Target, a bacterial nucleotidyltransferase domain-containing protein (possibly a single domain of it): MDIESIKNIVAQWADSEPLVTKAYIFGSRARGDYRKDSDLDVAIEIEMEPGDESKLATWLCEKQGLEESLSRLIPYDLQLEYLNGDETPNVLSGVERESRPGKTGQWHK

Starting design, an 87-residue minibinder: SDDDDEKFEKAIKVLKEVAKEYPNISEEELHRLFNLIQKYGPEEGRKIFEQEIKNDPELLNAEEPGRAERIANHVKERFLAKKRRRQ

Modelled complex:
């Protein structure tokens, strides 16, 4: 499956998920230095459910369902990551390096 | 499923216990612990996490001590409420 097909799948999935506000493909498949068995790395920004203590609380409760729904659409092992600005500095660094505009798939609502 | 619910409950139990024992872990470290538990199971994930803290005590850097435990408690409450809505 080529990177443009992966981008389209992730975009359509993100549109279908009310919690997801932004999605980014990053990691080896975004860089182009992947192996055939490499994971697909996807970072998402989410809305906080009303009444939750933080976005992390929403993420922990909803992660599994989000992973399952996206994993069914792709032929790779999925690494779905939570992005929340400076509170997730390792994910942010990876997205900023590897998901720059014009080079890799980005989706926003 | 009931099996996924049991795994999640075990994960949250460990999050609560660790956040109580280490009140200075950040939200980021709580998230890391959850990911370790999901990957390696509750016993091994906790062991790896505690070794990481031992190797780098500066990870105990939360601005609001006790916040990680409050988040873990809230996640459990949210999960139980979600289960009740399903039956």
């Amino acid at each position: 499956m080529d990177i443009e097909s992966i981008k389209n799948i992730v975009a359509q999935w993100a549109d279908s998920e009310p919690l997801v506000t932004k999605a980014y493909i990053f990691g080896s498949r975004a860089r182009g230095d992947y192996r055939k068995d490499s994971d697909l790395d996807v970072a998402i920004e989410i809305e906080m459910e009303p009444g939750d203590e933080s976005k992390l609380a929403t993420w922990l409760c909803e992660k599994q369902g989000l992973e399952e729904s996206l994993s069914r659409l792709i032929p790779y092992d999925l690494q779905l990551e939570y992005l929340n600005g400076d509170e997730t500095p390792n994910v942010l660094s990876g997205v900023e390096r590897e998901s720059r505009p014009g080079k890799t798939g980005q989706w926003h609502k | 499923s009931d099996d996924d619910d049991e795994k999640f409950e075990k994960a949250i139990k460990v999050l609560k216990e660790v956040a109580k024992e280490y009140p200075n872990i950040s939200e980021e470290e709580l998230h890391r612990l959850f990911n370790l538990i999901q990957k390696y199971g509750p016993e091994e994930g906790r062991k790896i996490f505690e070794q990481e803290i031992k190797n780098d005590p500066e990870l105990l850097n939360a601005e609001e001590p006790g916040r990680a435990e409050r988040i873990a408690n809230h996640v459990k409450e949210r999960f139980l409420a979600k289960k009740r809505r399903r039956q």

The site centers on a target helix carrying L56, A57, W59, L60 and C61. Around it lie acidic D52, E53, E62, E68 and E87, along with K63, Q64, Y82 and P89. The binder meets this surface with helices 1, 2 and 4. All structures and outcomes here are computed, and none is measured. Each candidate adds substitutions to the parent, the best binder design so far.

## Candidate 1

Q: What does R70→F/R78→Y do in helix 4?

A: It comes out far behind in the prediction, and the model cannot place it reliably. In the parent, R70 forms a salt bridge with target E53, and R78 with target D52 and E62. Uncharged rings cannot replace those pairings, which probably explains the loss.

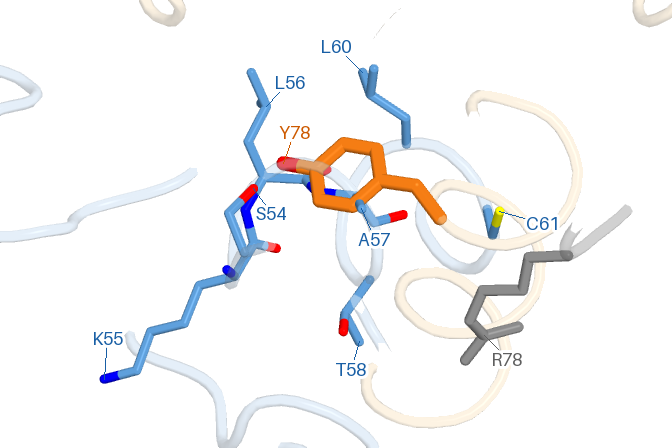
R78→Y, overlaid on the parent's pose near target A57, T58 and C61, with the old side chain gray, the new one orange and target residues blue. Here and below, any dashes link polar atoms that lie close in one sampled model; a bond that most other predictions lack is treated as absent in the text.

## Candidate 2

Q: How does H31→I/H74→R fare?

A: The prediction is about level, so the parent stays. I31 still touches target L56 and Y82 but loses W59. R74 gives up target E53 and forms a salt bridge with D52, while binder E28 gains hydrogen bonds to target N90. Gains and losses may cancel.

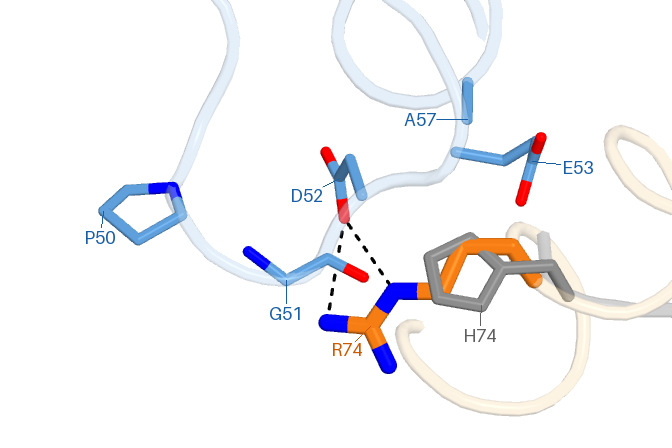
H74→R beside target G51, D52, E53 and A57.

## Candidate 3

Q: What follows from F8→M/E27→F/F34→Y?

A: This is a poorer predicted binder. F8 rests against target L60, which M8 only grazes. Y34 keeps its contact with that leucine, and F27 lies against target L56 and E87. Thinner coverage of L60 is one possible cause.

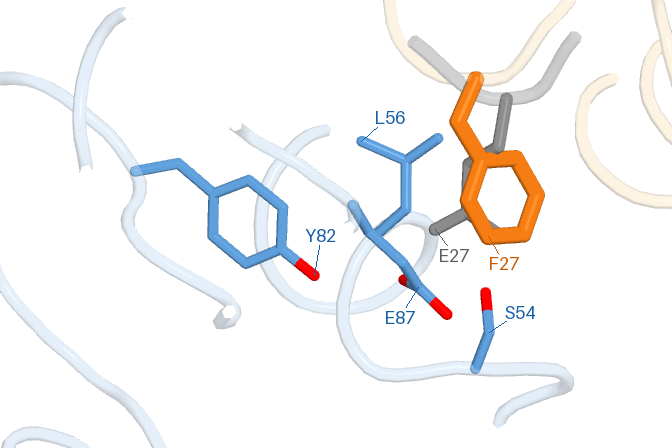
E27→F among target L56, Y82 and E87.

## Candidate 4

Q: What about E27→Y alone?

A: The predicted effect is negative. Tyrosine keeps the contact with target L56 and replaces a like-charge encounter with target E87 with a hydrogen bond. That looks favorable, so the contacts do not explain the result. A bulky ring may fit poorly here.

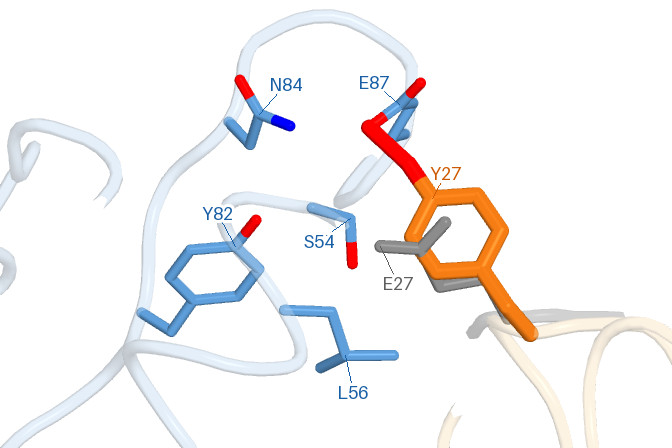
E27→Y near target L56, Y82 and E87.

## Candidate 5

Q: Where does E27→M/K82→R land?

A: It comes out ahead in the prediction and becomes the parent. In helix 2, M27 touches target L56 and E87, plausibly easing charge repulsion with a flexible, nonpolar chain. In helix 4, R82 trades lysine's salt bridge to target E62 for a hydrogen bond to the backbone of target C61. Either substitution could be responsible.

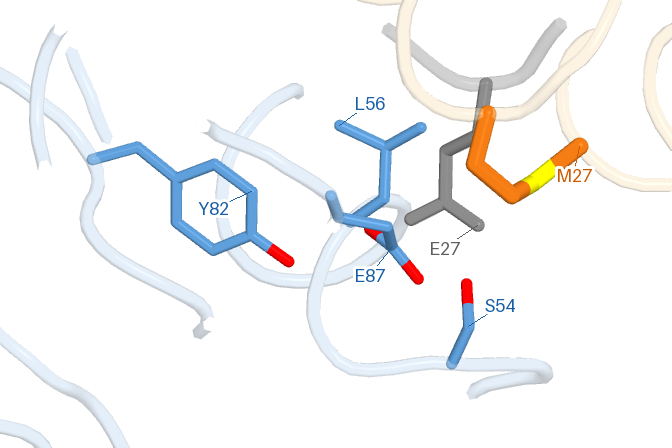
E27→M beside target L56 and E87.

## Candidate 6

Q: What happens with R67→E/R70→Y?

A: By the model, it is less likely to bind. Both arginines form salt bridges with target E53 in the parent. E67 makes no lasting contact, and Y70 merely leans on E53, so that acid probably misses its positive partners.

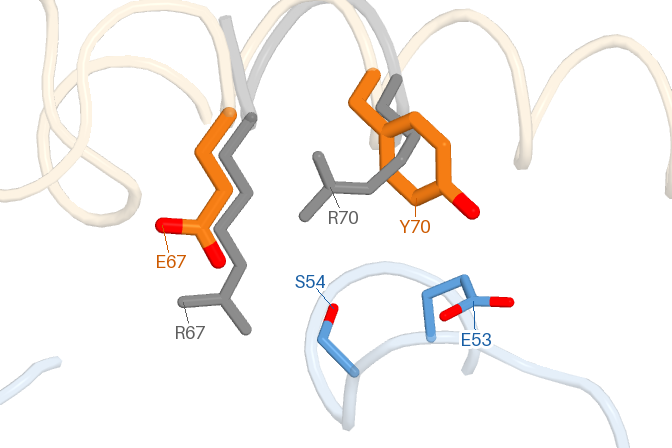
R67→E/R70→Y near target E53 and S54.

## Candidate 7

Q: Does E28→Q matter?

A: The prediction is essentially unchanged, and the parent stays. Q28 keeps the contact with target P89 but no longer touches E87. The negative charge at this helix 2 position seems dispensable.

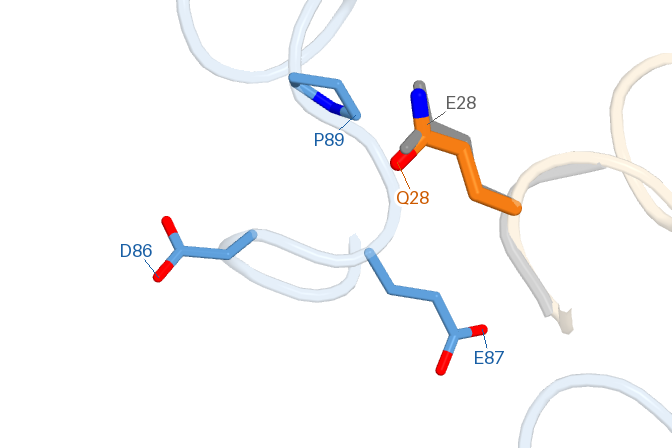
E28→Q near target E87 and P89.

## Candidate 8

Q: How does R67→K/I71→K compare?

A: The predicted effect is strongly negative, with no dependable bound arrangement. In the parent, R67 pairs with target E53, and I71 sits against target E53 and A57. Lysine preserves the charge at 67, so placing a charge in the close contact at 71 is a plausible, though unisolated, cause.

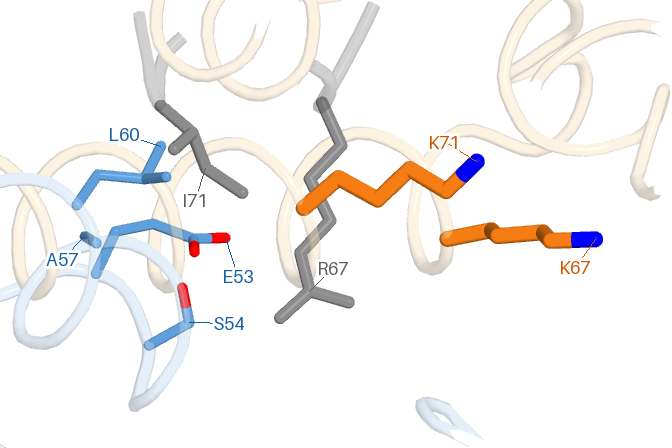
R67→K/I71→K, overlaid on the parent's pose near target E53 and A57.

## Candidate 9

Q: What comes of R67→N/I71→N/H74→K?

A: It is a much poorer predicted binder, and its placement is uncertain. The substitutions remove the charge facing target E53, the nonpolar chain against target A57 and the ring that hydrogen-bonds to target D52. Together they may strip helix 4 of too much support.

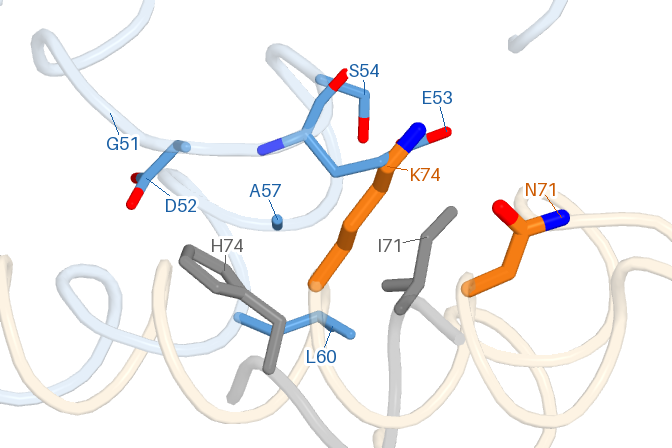
I71→N/H74→K, overlaid on the parent's pose near target D52, E53 and A57.

## Candidate 10

Q: How does the model treat H31→Q/H74→Q?

A: This candidate falls far behind in the prediction. Q31 leaves target L56 and hydrogen-bonds to W59 and the backbone of Y82. Q74 swaps its hydrogen bond with target D52 for bonds to the backbone of G51 and E53. Binder M27 and I71 also lose target E87 and E53, respectively. With so much gained as well as lost, the contacts do not clearly explain the size of the drop.

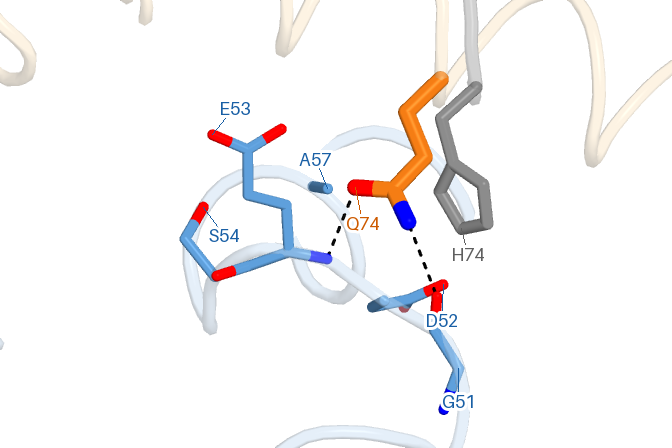
H74→Q beside target G51, D52 and E53.

## Candidate 11

Q: What does R67→N do by itself?

A: The predicted effect is negative. The salt bridge to target E53 disappears, and the short, neutral asparagine finds no steady partner. This isolates a contribution from R67, probably through its reach and charge.

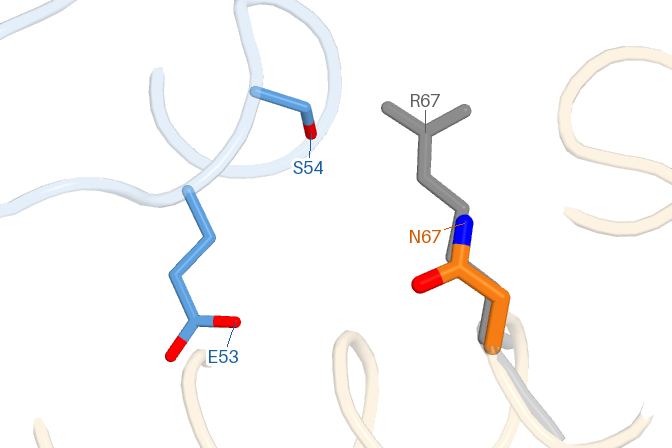
R67→N near target E53 and S54.

## Candidate 12

Q: What is the result of D4→P/E28→D/F34→K?

A: It is far less likely to bind, by the model. P4 only brushes target Q64, and D28 loses target P89 and hardly reaches E87. K34 puts a charged chain against target L60, while binder L30 loses target L56. Hydrogen bonds from binder N35 and Q38 to target K63 appear, but seemingly cannot offset the disturbed nonpolar contacts.

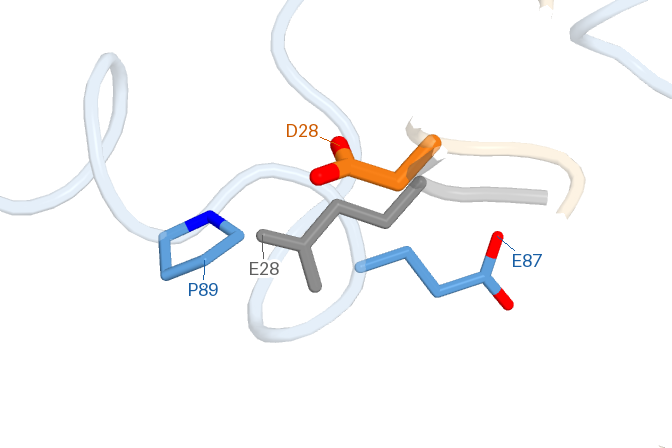
E28→D near target E87 and P89.

## Candidate 13

Q: How does L15→F/L30→Q turn out?

A: It comes out behind in the prediction. In helix 1, F15 meets target L60 more fully than leucine does. In helix 2, Q30 still touches target L56, but offers a polar amide to a greasy side chain. That mismatch, or crowding by the new ring, may be the cost.

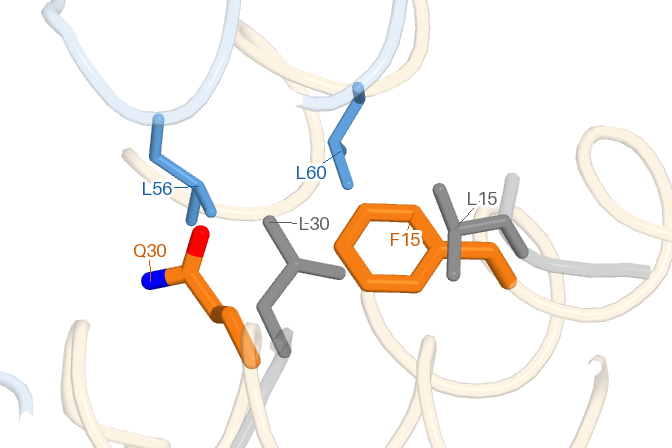
L15→F/L30→Q beside target L56 and L60.

## Candidate 14

Q: What does Q38→E change?

A: It gives a better predicted binder and is carried forward. Q38, in helix 2, has no steady target contact, whereas E38 forms a salt bridge with target K63. The side chains are similar in size, so the added charge is the likely reason.

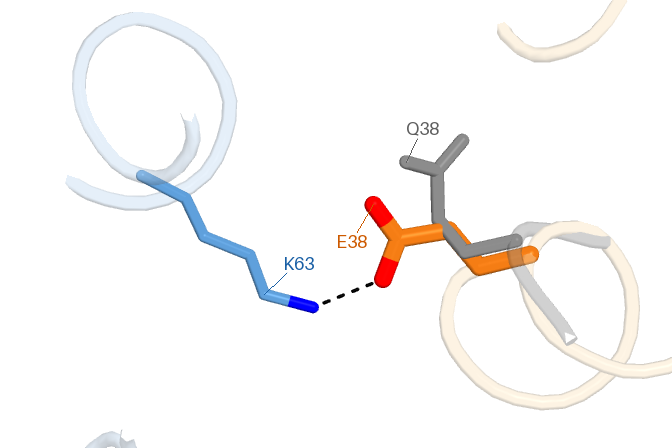
Q38→E beside target K63.

## Candidate 15

Q: Where does M27→N/F34→H/H74→Q stand?

A: The prediction barely moves, and the parent stays. N27 adds a hydrogen bond to target E87, and H34 keeps a ring against target L60. Q74 again bonds to the backbone of target G51 and E53, while binder R82 gains a salt bridge with target E62. Since Q74 is tolerated here, it may not account for candidate 10's fall on its own.

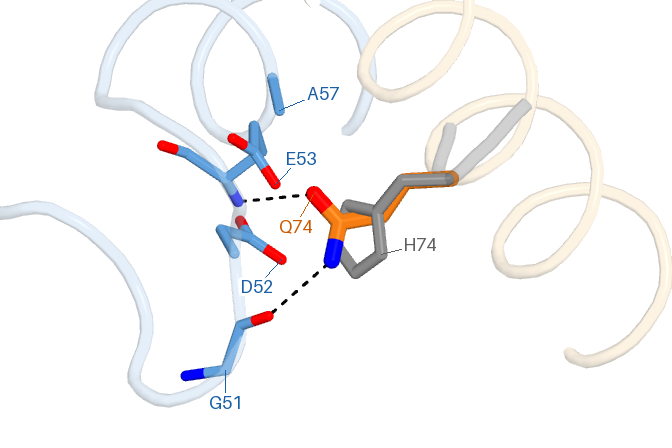
H74→Q near target G51, D52, E53 and A57.

## Candidate 16

Q: What is the effect of M27→F/E28→S/V75→I?

A: The predicted effect is negative. F27 adds contact with target S54, and S28 leaves target P89 to hydrogen-bond to the backbone of E87. I75 touches target A57, L60 and C61 as valine does, but binder I71 loses A57. Extra bulk at 27 or 75 may disturb the fit.

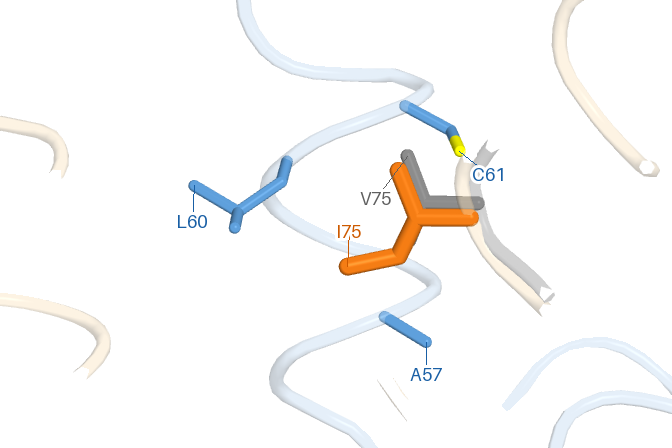
V75→I against target A57, L60 and C61.

## Candidate 17

Q: How does H74→K/R78→N perform?

A: By the model, it is less likely to bind. K74 lies along target G51, D52 and E53 without histidine's hydrogen bond. N78 hydrogen-bonds to target D52 but lacks arginine's salt bridges to D52 and E62 and its contact with C61. The added lysine apparently cannot stand in for the lost arginine.

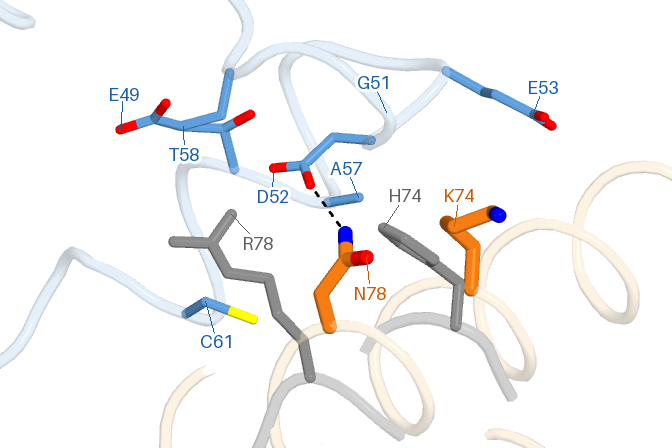
H74→K/R78→N near target D52, E53 and C61.

## Candidate 18

Q: What does D4→K/Y22→H/E28→Q bring?

A: It comes out ahead in the prediction and becomes the parent. In helix 1, K4 gives up a hydrogen bond to target Q64 but still touches it, and turns repulsion from target E68 into a salt bridge. Loop position 22 has no steady target contact before or after, and Q28 keeps target E87 and P89. Since E28→Q alone changed little in an earlier parent, the charge reversal is the likeliest cause, though it is never isolated.

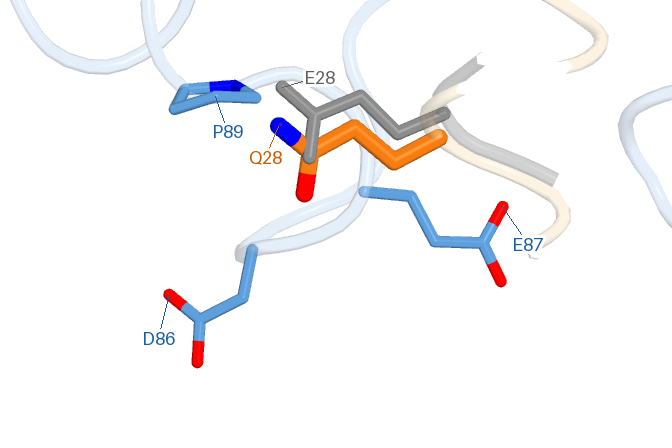
E28→Q beside target D86, E87 and P89.

## What the predictions favor

The best design is candidate 18, which carries D4→K/Y22→H/E27→M/E28→Q/Q38→E/K82→R. It is a far better predicted binder than the start, and its modelled interface is confident.

Final sequence: SDDKDEKFEKAIKVLKEVAKEHPNISMQELHRLFNLIEKYGPEEGRKIFEQEIKNDPELLNAEEPGRAERIANHVKERFLARKRRRQ

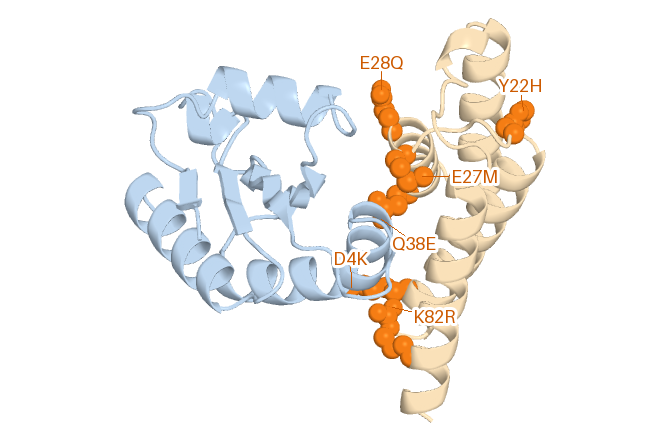
The final complex, with the target pale blue, the binder pale orange and the side chains that differ from the start as orange spheres.

The predictions favor a largely nonpolar center. Binder F8, F34 and V75 cover target L60, I71 and V75 meet target A57, and M27, L30 and H31 surround target L56. Candidates with lysine at 34 or 71, asparagine at 71 or glutamine at 30 all lose ground, although each carries other substitutions too.

Around that center, the model prefers complementary charges: binder R67 and R70 toward target E53, R78 toward target D52 and E62, K4 toward target E68, and E38 toward target K63. Single substitutions support R67 and E38 most directly. Binder H74 hydrogen-bonds to target D52 and R82 to the backbone of target C61, while Q28 rests by target P89. Position 74 also accepts arginine or glutamine in some combinations.

The predictions argue against aromatic rings at binder position 27 and against removing the helix 4 arginines that face the target's acids. They also caution against trading close nonpolar contacts for extra hydrogen bonds.